Scientist: What surface does this nanobody cover on its target, the NirD/YgiW/YdeI family stress tolerance protein from Rahnella?

Colleague: A patch of beta strands bearing hydrophobic and histidine side chains, along with a histidine-rich loop and the C-terminal tail. Every structure and binding effect here is computed, not measured.

Scientist: The target sequence is: MVKKSALLIMLFPMFALANHSHTREVTVAQAKTLRDDARVMLTGKIISYAGDDDRYWFQDSTGKIRIDVDDDDDDDERRLIGKTVHIIGDVDKDDGRVEIDVDHVVVGN

The starting nanobody is: QVQLQESGGGLVQPGGSLRLSCAASGTPGLGVLVGWYRQAPGKERELVASILNNGSTNYAESVEGRFTISRDNVKNTLYLQMNSLKPEDTAMYYCRDLQRDSWGQGTQVTVSS

Structure prediction before any mutation:
Amino acid sequence: MVKKSALLIMLFPMFALANHSHTREVTVAQAKTLRDDARVMLTGKIISYAGDDDRYWFQDSTGKIRIDVDDDDDDDERRLIGKTVHIIGDVDKDDGRVEIDVDHVVVGN
Amino acid sequence: QVQLQESGGGLVQPGGSLRLSCAASGTPGLGVLVGWYRQAPGKERELVASILNNGSTNYAESVEGRFTISRDNVKNTLYLQMNSLKPEDTAMYYCRDLQRDSWGQGTQVTVSS
Repeated sequence: MVKKSALLIMLFPMFALANHSHTREVTVAQAKTLRDDARVMLTGKIISYAGDDDRYWFQDSTGKIRIDVDDDDDDDERRLIGKTVHIIGDVDKDDGRVEIDVDHVVVGN
Repeated sequence: QVQLQESGGGLVQPGGSLRLSCAASGTPGLGVLVGWYRQAPGKERELVASILNNGSTNYAESVEGRFTISRDNVKNTLYLQMNSLKPEDTAMYYCRDLQRDSWGQGTQVTVSS
């Protein structure tokens, strides 16, 4: 009886890199280069509504990115338009699109 | 306008600890988002840690698990507890109020090997 070739054993231990994402202060252009789920802080202006609930265009000197302001109890999202803000959230890469899932918005002076 | 004054820097041996303080004076005190930055010689200023007025914290990877940011909203004071210090932590440390776009003058931390 001819036995099939033995399975090549490559024992790579699955190192679960349990490192939590650290927060980086970045520009819009830099944010677009980061990995999915990277934790970021950006400073810029909310310039317009982006057509979906809780979505806006966010701009700094390096470009424009769509942001999703999720689960915030602020009822009047239009009060943010035109304001300079600090946003904290996660990069969301899906289907070749990059946006920021924002969980904190701080209006600047 | 808020004014920020850091203190607590100094010379420490590797493995040692320091506690930095940043006192905010003026009205209306510490903003919603405040943090610590550092600048080593020849390097750009980088975010070390930040804290929101609700206590939510964020840390740079290089300091996570060793440094603890905290704030006292009654005293309008921001803190950085730095443990297990390494020579690469040597830098000028700055307090920043991001909401008010204000910086302190800095306090030097030197970790001598």

Numbering is sequential along each chain, with no antibody scheme. Each variant is built on and compared with the baseline, the best design so far. What do the binder substitutions N to R at position 58 and R to Y at position 100 do?

Colleague: They are expected to hurt. In CDR2, N58 hydrogen-bonds to target T23 and R39, while R100 in CDR3 only grazes target N109. The variant has no reliable placement, so its contacts are unknown.

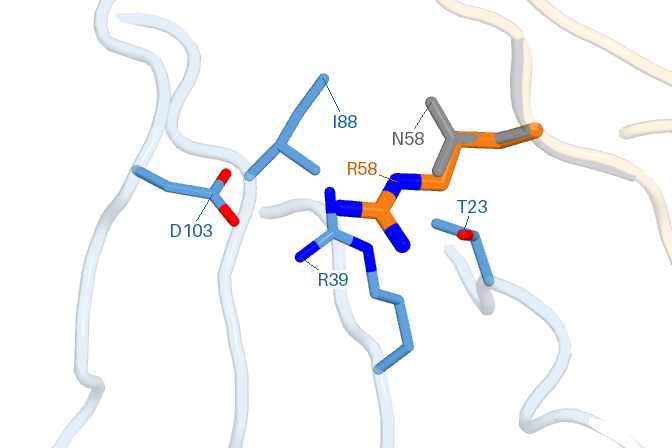
N to R at position 58, overlaid on the baseline pose near target T23 and R39, with the old side chain gray, the new orange and target residues blue. Each close-up shows one of several predicted models, with close polar atoms joined by dashes; the text follows the consensus of the predictions, so the two can differ.

Scientist: And S to Y at position 50 with D to S at position 101?

Colleague: That ranks far better and becomes the baseline. Neither old residue makes a lasting contact. Now Y50 in CDR2 lies against target T23, M41 and I88, plausibly covering hydrophobic surface that serine cannot reach, and S101 in CDR3 hydrogen-bonds to the target's N109 backbone. Binder N58 trades target R39 for the backbone of S21 and T23.

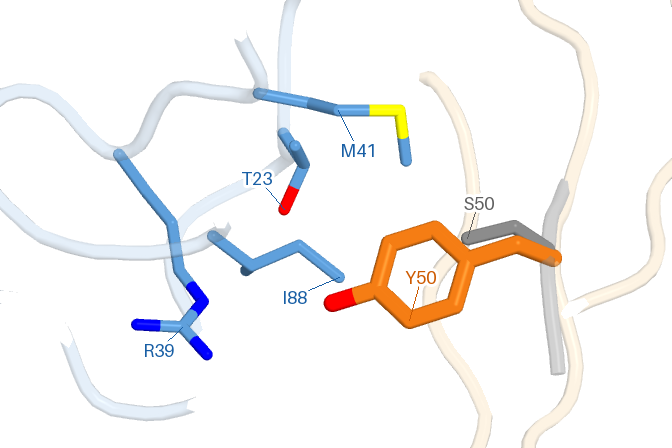
S to Y at position 50, with target T23, M41 and I88.

Scientist: What about N to S at position 58 and L to N at position 98?

Colleague: The ranking is about level, so the baseline stays. Serine keeps the hydrogen bonds to target S21 and T23, and N98 in CDR3 keeps leucine's packing and backbone bond with target H86, which may explain the tolerance.

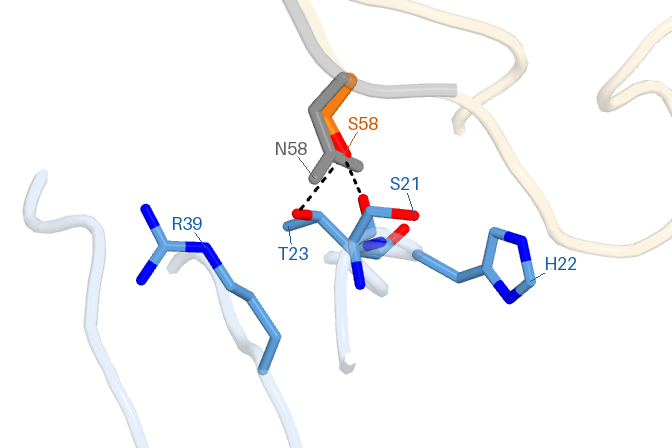
N to S at position 58, with target S21 and T23.

Scientist: Suppose we take N to L at position 58 and Q to F at position 99.

Colleague: Binding is predicted to weaken greatly. Leucine's side chain cannot hydrogen-bond, and it loses the target loop. Where Q99 meets only target V106, F99 spreads across T84 to H86 and V106 to G108, but the binder shifts and its Y50 leaves target T23 and I88.

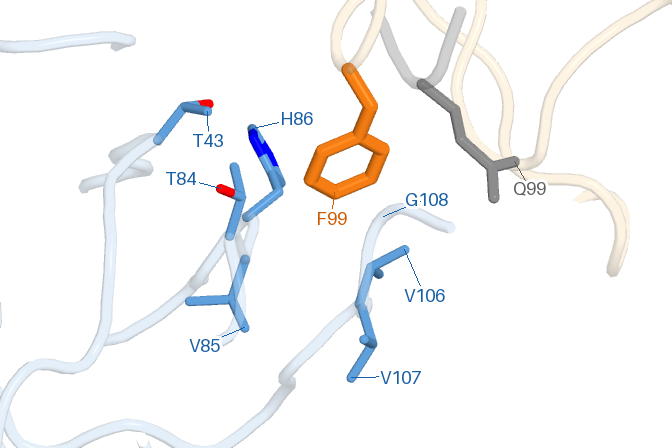
Q to F at position 99 near target H86 and V106, with the old binder overlaid on the new pose.

Scientist: How about Y to Q at position 50 and L to Y at position 98?

Colleague: The pair is expected to hurt badly. It replaces the ring over target M41 and I88 and enlarges the residue against H86. No dependable pose emerges to show which matters more.

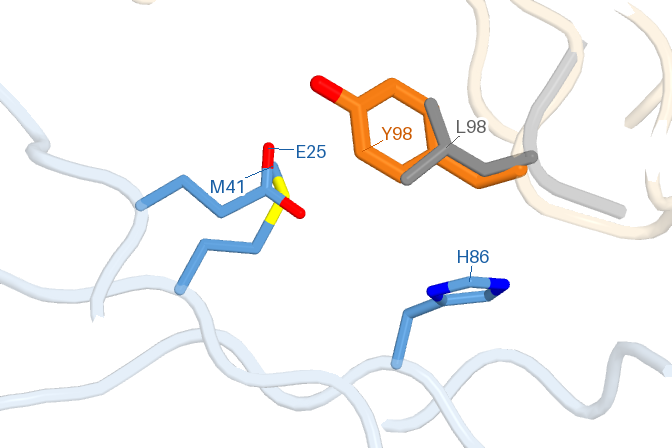
L to Y at position 98, overlaid on the baseline pose near target M41 and H86.

Scientist: R to K at position 96 with S to R at position 101?

Colleague: They are predicted to destabilize the complex severely. In the baseline, R96 in CDR3 forms a salt bridge with target E25, and S101 bonds to target N109. The model cannot place this variant with confidence.

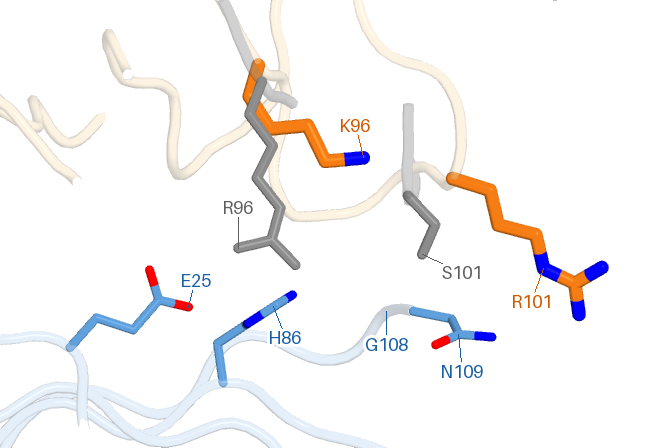
R to K at position 96 and S to R at position 101, with target E25 and N109.

Scientist: What of Q to T at position 99 and S to N at position 101?

Colleague: This variant ranks worse. T99 retains the contact with target V106 and adds hydrogen bonds to N109, but binder N101 loses serine's hold on that residue. The exchange may be a poor one.

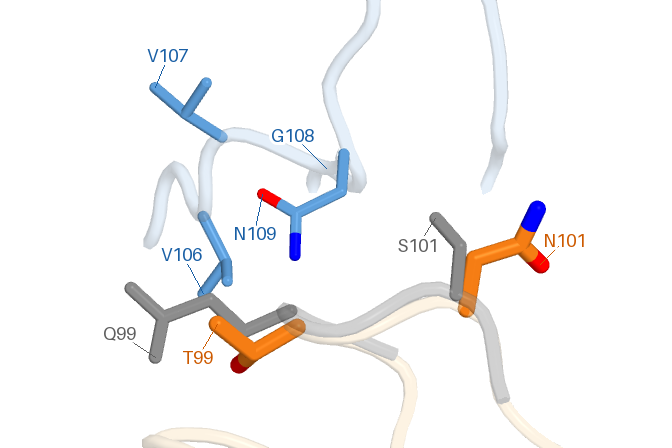
Q to T at position 99 and S to N at position 101, with target V106 and N109.

Scientist: And N to H at position 58 with Q to Y at position 99?

Colleague: Much weaker binding is predicted. Rings replace the amides beside target T23 and V106. They may fit poorly, but the pose is too uncertain to tell.

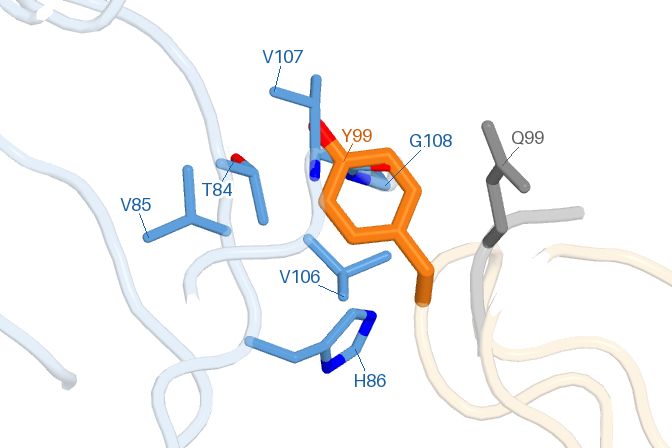
Q to Y at position 99, overlaid on the baseline pose near target H86 and V106.

Scientist: What if R to K at position 96 comes with S to N at position 101?

Colleague: That is expected to hurt. K96 loses the salt bridge to target E25 despite keeping the charge, while N101 bonds to the target's N109 backbone. The drop is smaller than with K96 and R101, suggesting that asparagine suits position 101 better than arginine.

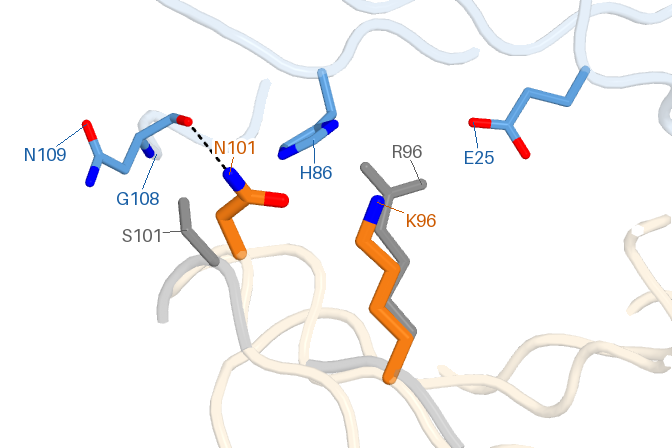
R to K at position 96 and S to N at position 101, with target E25 and N109.

Scientist: Consider N to D at position 54 and L to F at position 98.

Colleague: These are predicted to stabilize the complex, and both carry forward. Position 54 in CDR2 makes no lasting contact either way. F98 reaches target M41 as well as H86, perhaps adding hydrophobic packing, though leucine's backbone bond goes. Binder Y50 gains a hydrogen bond to target T23, while R96 loses its salt bridge.

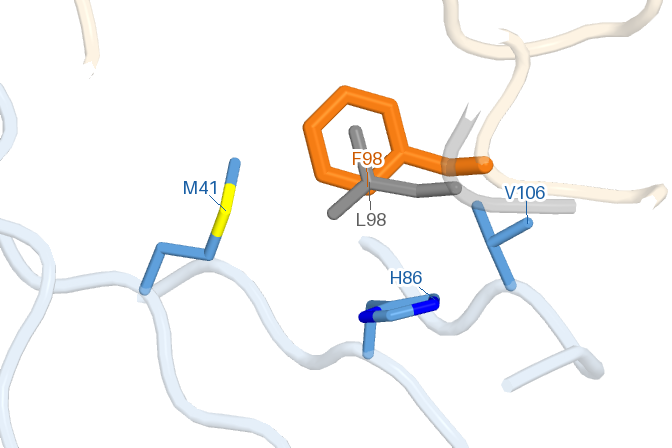
L to F at position 98, with target M41 and H86.

Scientist: What happens on reverting Y to S at position 50 and S to D at position 101?

Colleague: It ranks far worse. S50 merely brushes target M41, giving up tyrosine's packing and hydrogen bond, and binder N58 loses its bonds to the target backbone. Position 101 has only faint contact before and after.

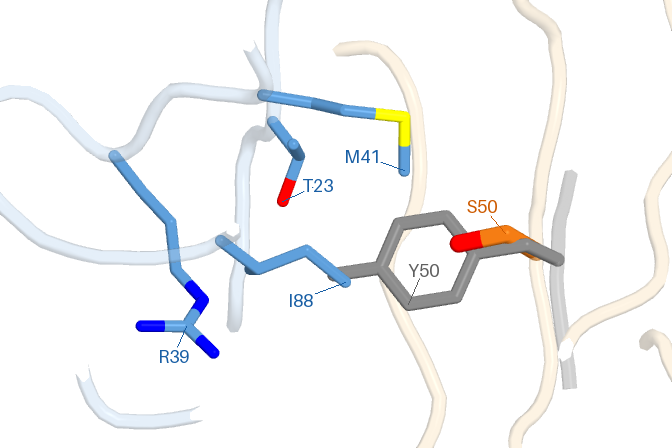
Y to S at position 50, with target T23, M41 and I88.

Scientist: Y to E at position 50 and Y to S at position 59?

Colleague: A large weakening of binding is predicted. Y59 in CDR2 only skims target H22 and T23, whereas Y50 covers M41 and I88. A charge may suit that hydrophobic spot poorly, though there is no trustworthy pose to check.

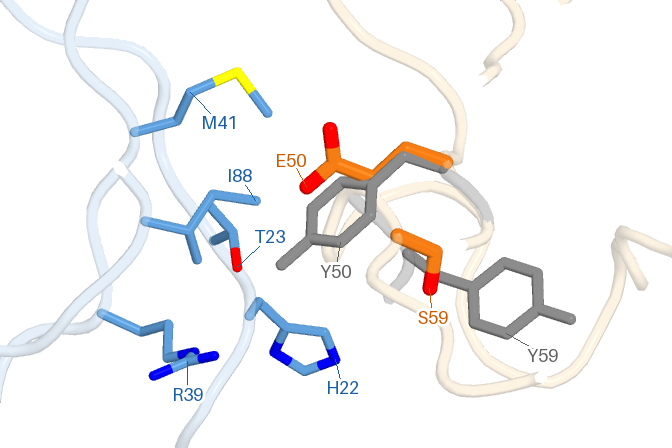
Y to E at position 50 and Y to S at position 59, overlaid on the baseline pose near target H22, T23, M41 and I88.

Scientist: And Y to S at position 50 with Q to T at position 99?

Colleague: They are expected to hurt greatly. T99 only grazes target V106 and the tail. Again S50 scarcely reaches target M41 and binder N58 loses its backbone partners, suggesting that tyrosine also helps seat its neighbor.

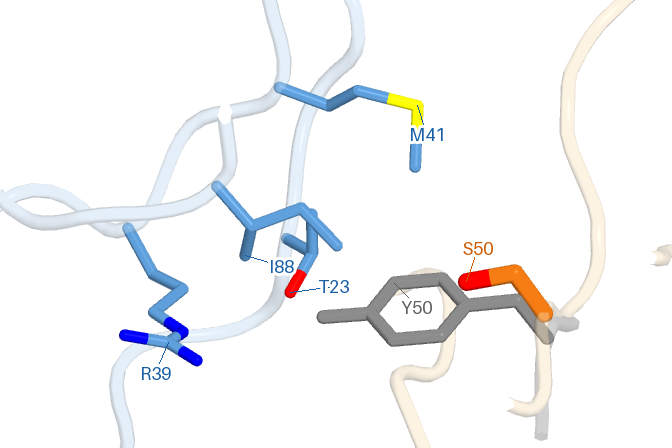
Y to S at position 50, beside target T23, M41 and I88.

Scientist: What about L to N at position 52 and R to S at position 96?

Colleague: The complex is predicted to be strongly destabilized. L52 in CDR2 rests against target H104, and R96 lightly meets target E25 and H86. Both become small and polar, and no reliable placement remains to explain the loss.

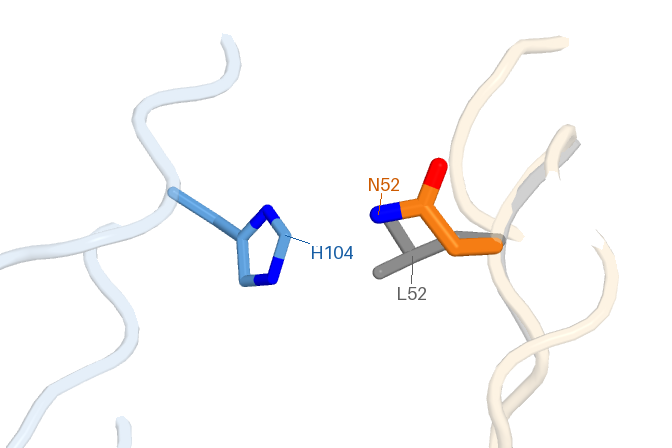
L to N at position 52, overlaid on the baseline pose near target H104.

Scientist: L to H at position 52 with N to Q at position 58?

Colleague: That ranks far worse. H52 still meets target H104, which gains a hydrogen bond from binder D54. Q58 keeps the bond to target S21 but loses those to T23, perhaps because it is too long.

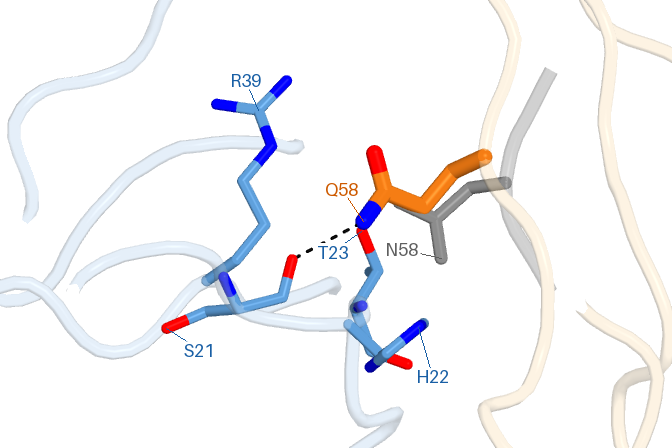
N to Q at position 58, with target S21 and T23.

Scientist: How do N to H at position 58 and R to S at position 96 fare?

Colleague: They are predicted to weaken binding sharply. They replace the amide bonded to target S21 and T23 and remove the charge near E25. With the pose unresolved, neither can be singled out.

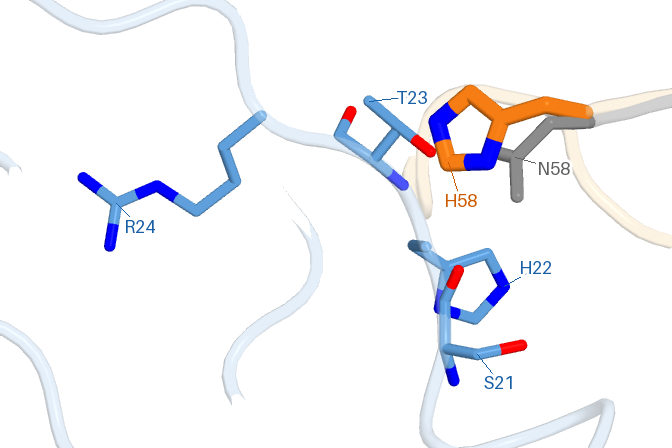
N to H at position 58, overlaid on the baseline pose near target S21, H22 and T23.

Scientist: And Y to H at position 50 with Y to S at position 59?

Colleague: The variant ranks far worse. H50 makes only glancing contact with target T23 and I88, so a smaller, more polar ring seems insufficient. S59, like Y59, just skims the target loop.

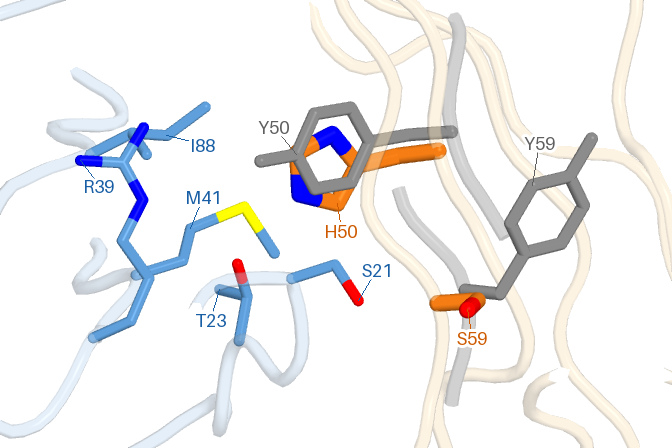
Y to H at position 50 and Y to S at position 59, with target T23, M41 and I88.

Scientist: What about N to L at position 58 and S to Q at position 101?

Colleague: Expect them to hurt considerably. L58 leans on target T23 and R39 without asparagine's hydrogen bonds, and position 101 stays in faint contact with the tail. The binder shifts, restoring its R96 salt bridge but losing the bond from Y50 to target T23.

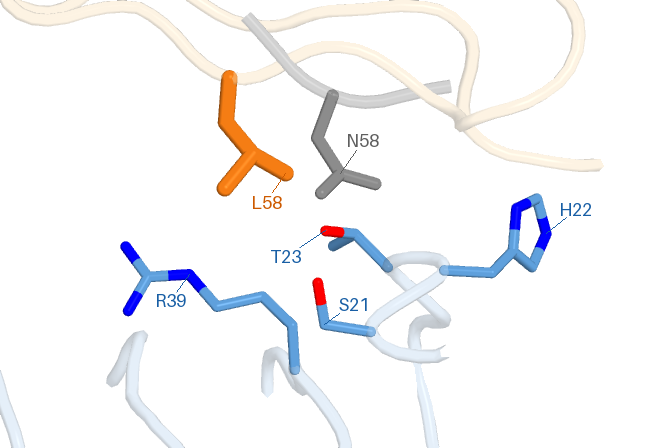
N to L at position 58, with target S21, T23 and R39.

Scientist: G to S at position 29 and R to N at position 100?

Colleague: They are expected to help, and both are kept. Neither position, in CDR1 and CDR3 respectively, holds a lasting target contact before or after. Binder R96 regains its salt bridge with target E25 while other packing is lost, so the contacts offer no clear explanation.

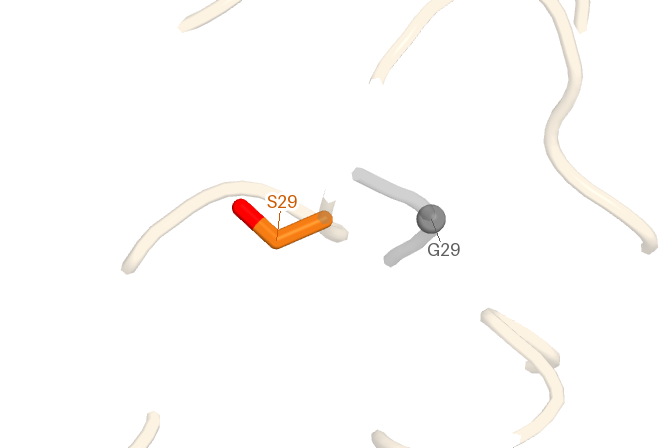
G to S at position 29, with no target residue close enough to draw.

Scientist: Which design is best overall?

Colleague: That last variant, carrying S29, Y50, D54, F98, N100 and S101. It ranks far better than the start, with a confidently predicted interface.

Its sequence is: QVQLQESGGGLVQPGGSLRLSCAASGTPSLGVLVGWYRQAPGKERELVAYILNDGSTNYAESVEGRFTISRDNVKNTLYLQMNSLKPEDTAMYYCRDFQNSSWGQGTQVTVSS

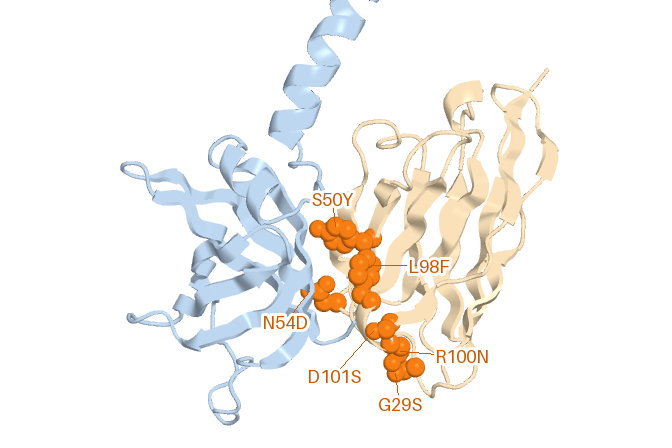
The final complex, with the target pale blue, the binder pale orange and side chains that differ from the start as orange spheres.

Scientist: So what does this target want from a binder?

Colleague: Substitutions come in pairs, so individual roles are inferred. The predictions favor covering the strands with hydrophobic and aromatic side chains: binder Y50 over target M41 and I88, F98 against M41 and H86, L33 on I88 and V106, and L52 on H104.

Around that, they favor polar partners: binder N58, or possibly serine, for target S21 and T23, the Y50 hydroxyl for T23, Y37 and R96 for E25, and S101 for N109. They disfavor replacing tyrosine at binder position 50 with something smaller or charged, longer or hydrophobic side chains at 58, lysine or serine at 96, aromatic rings at 99, and arginine at 101.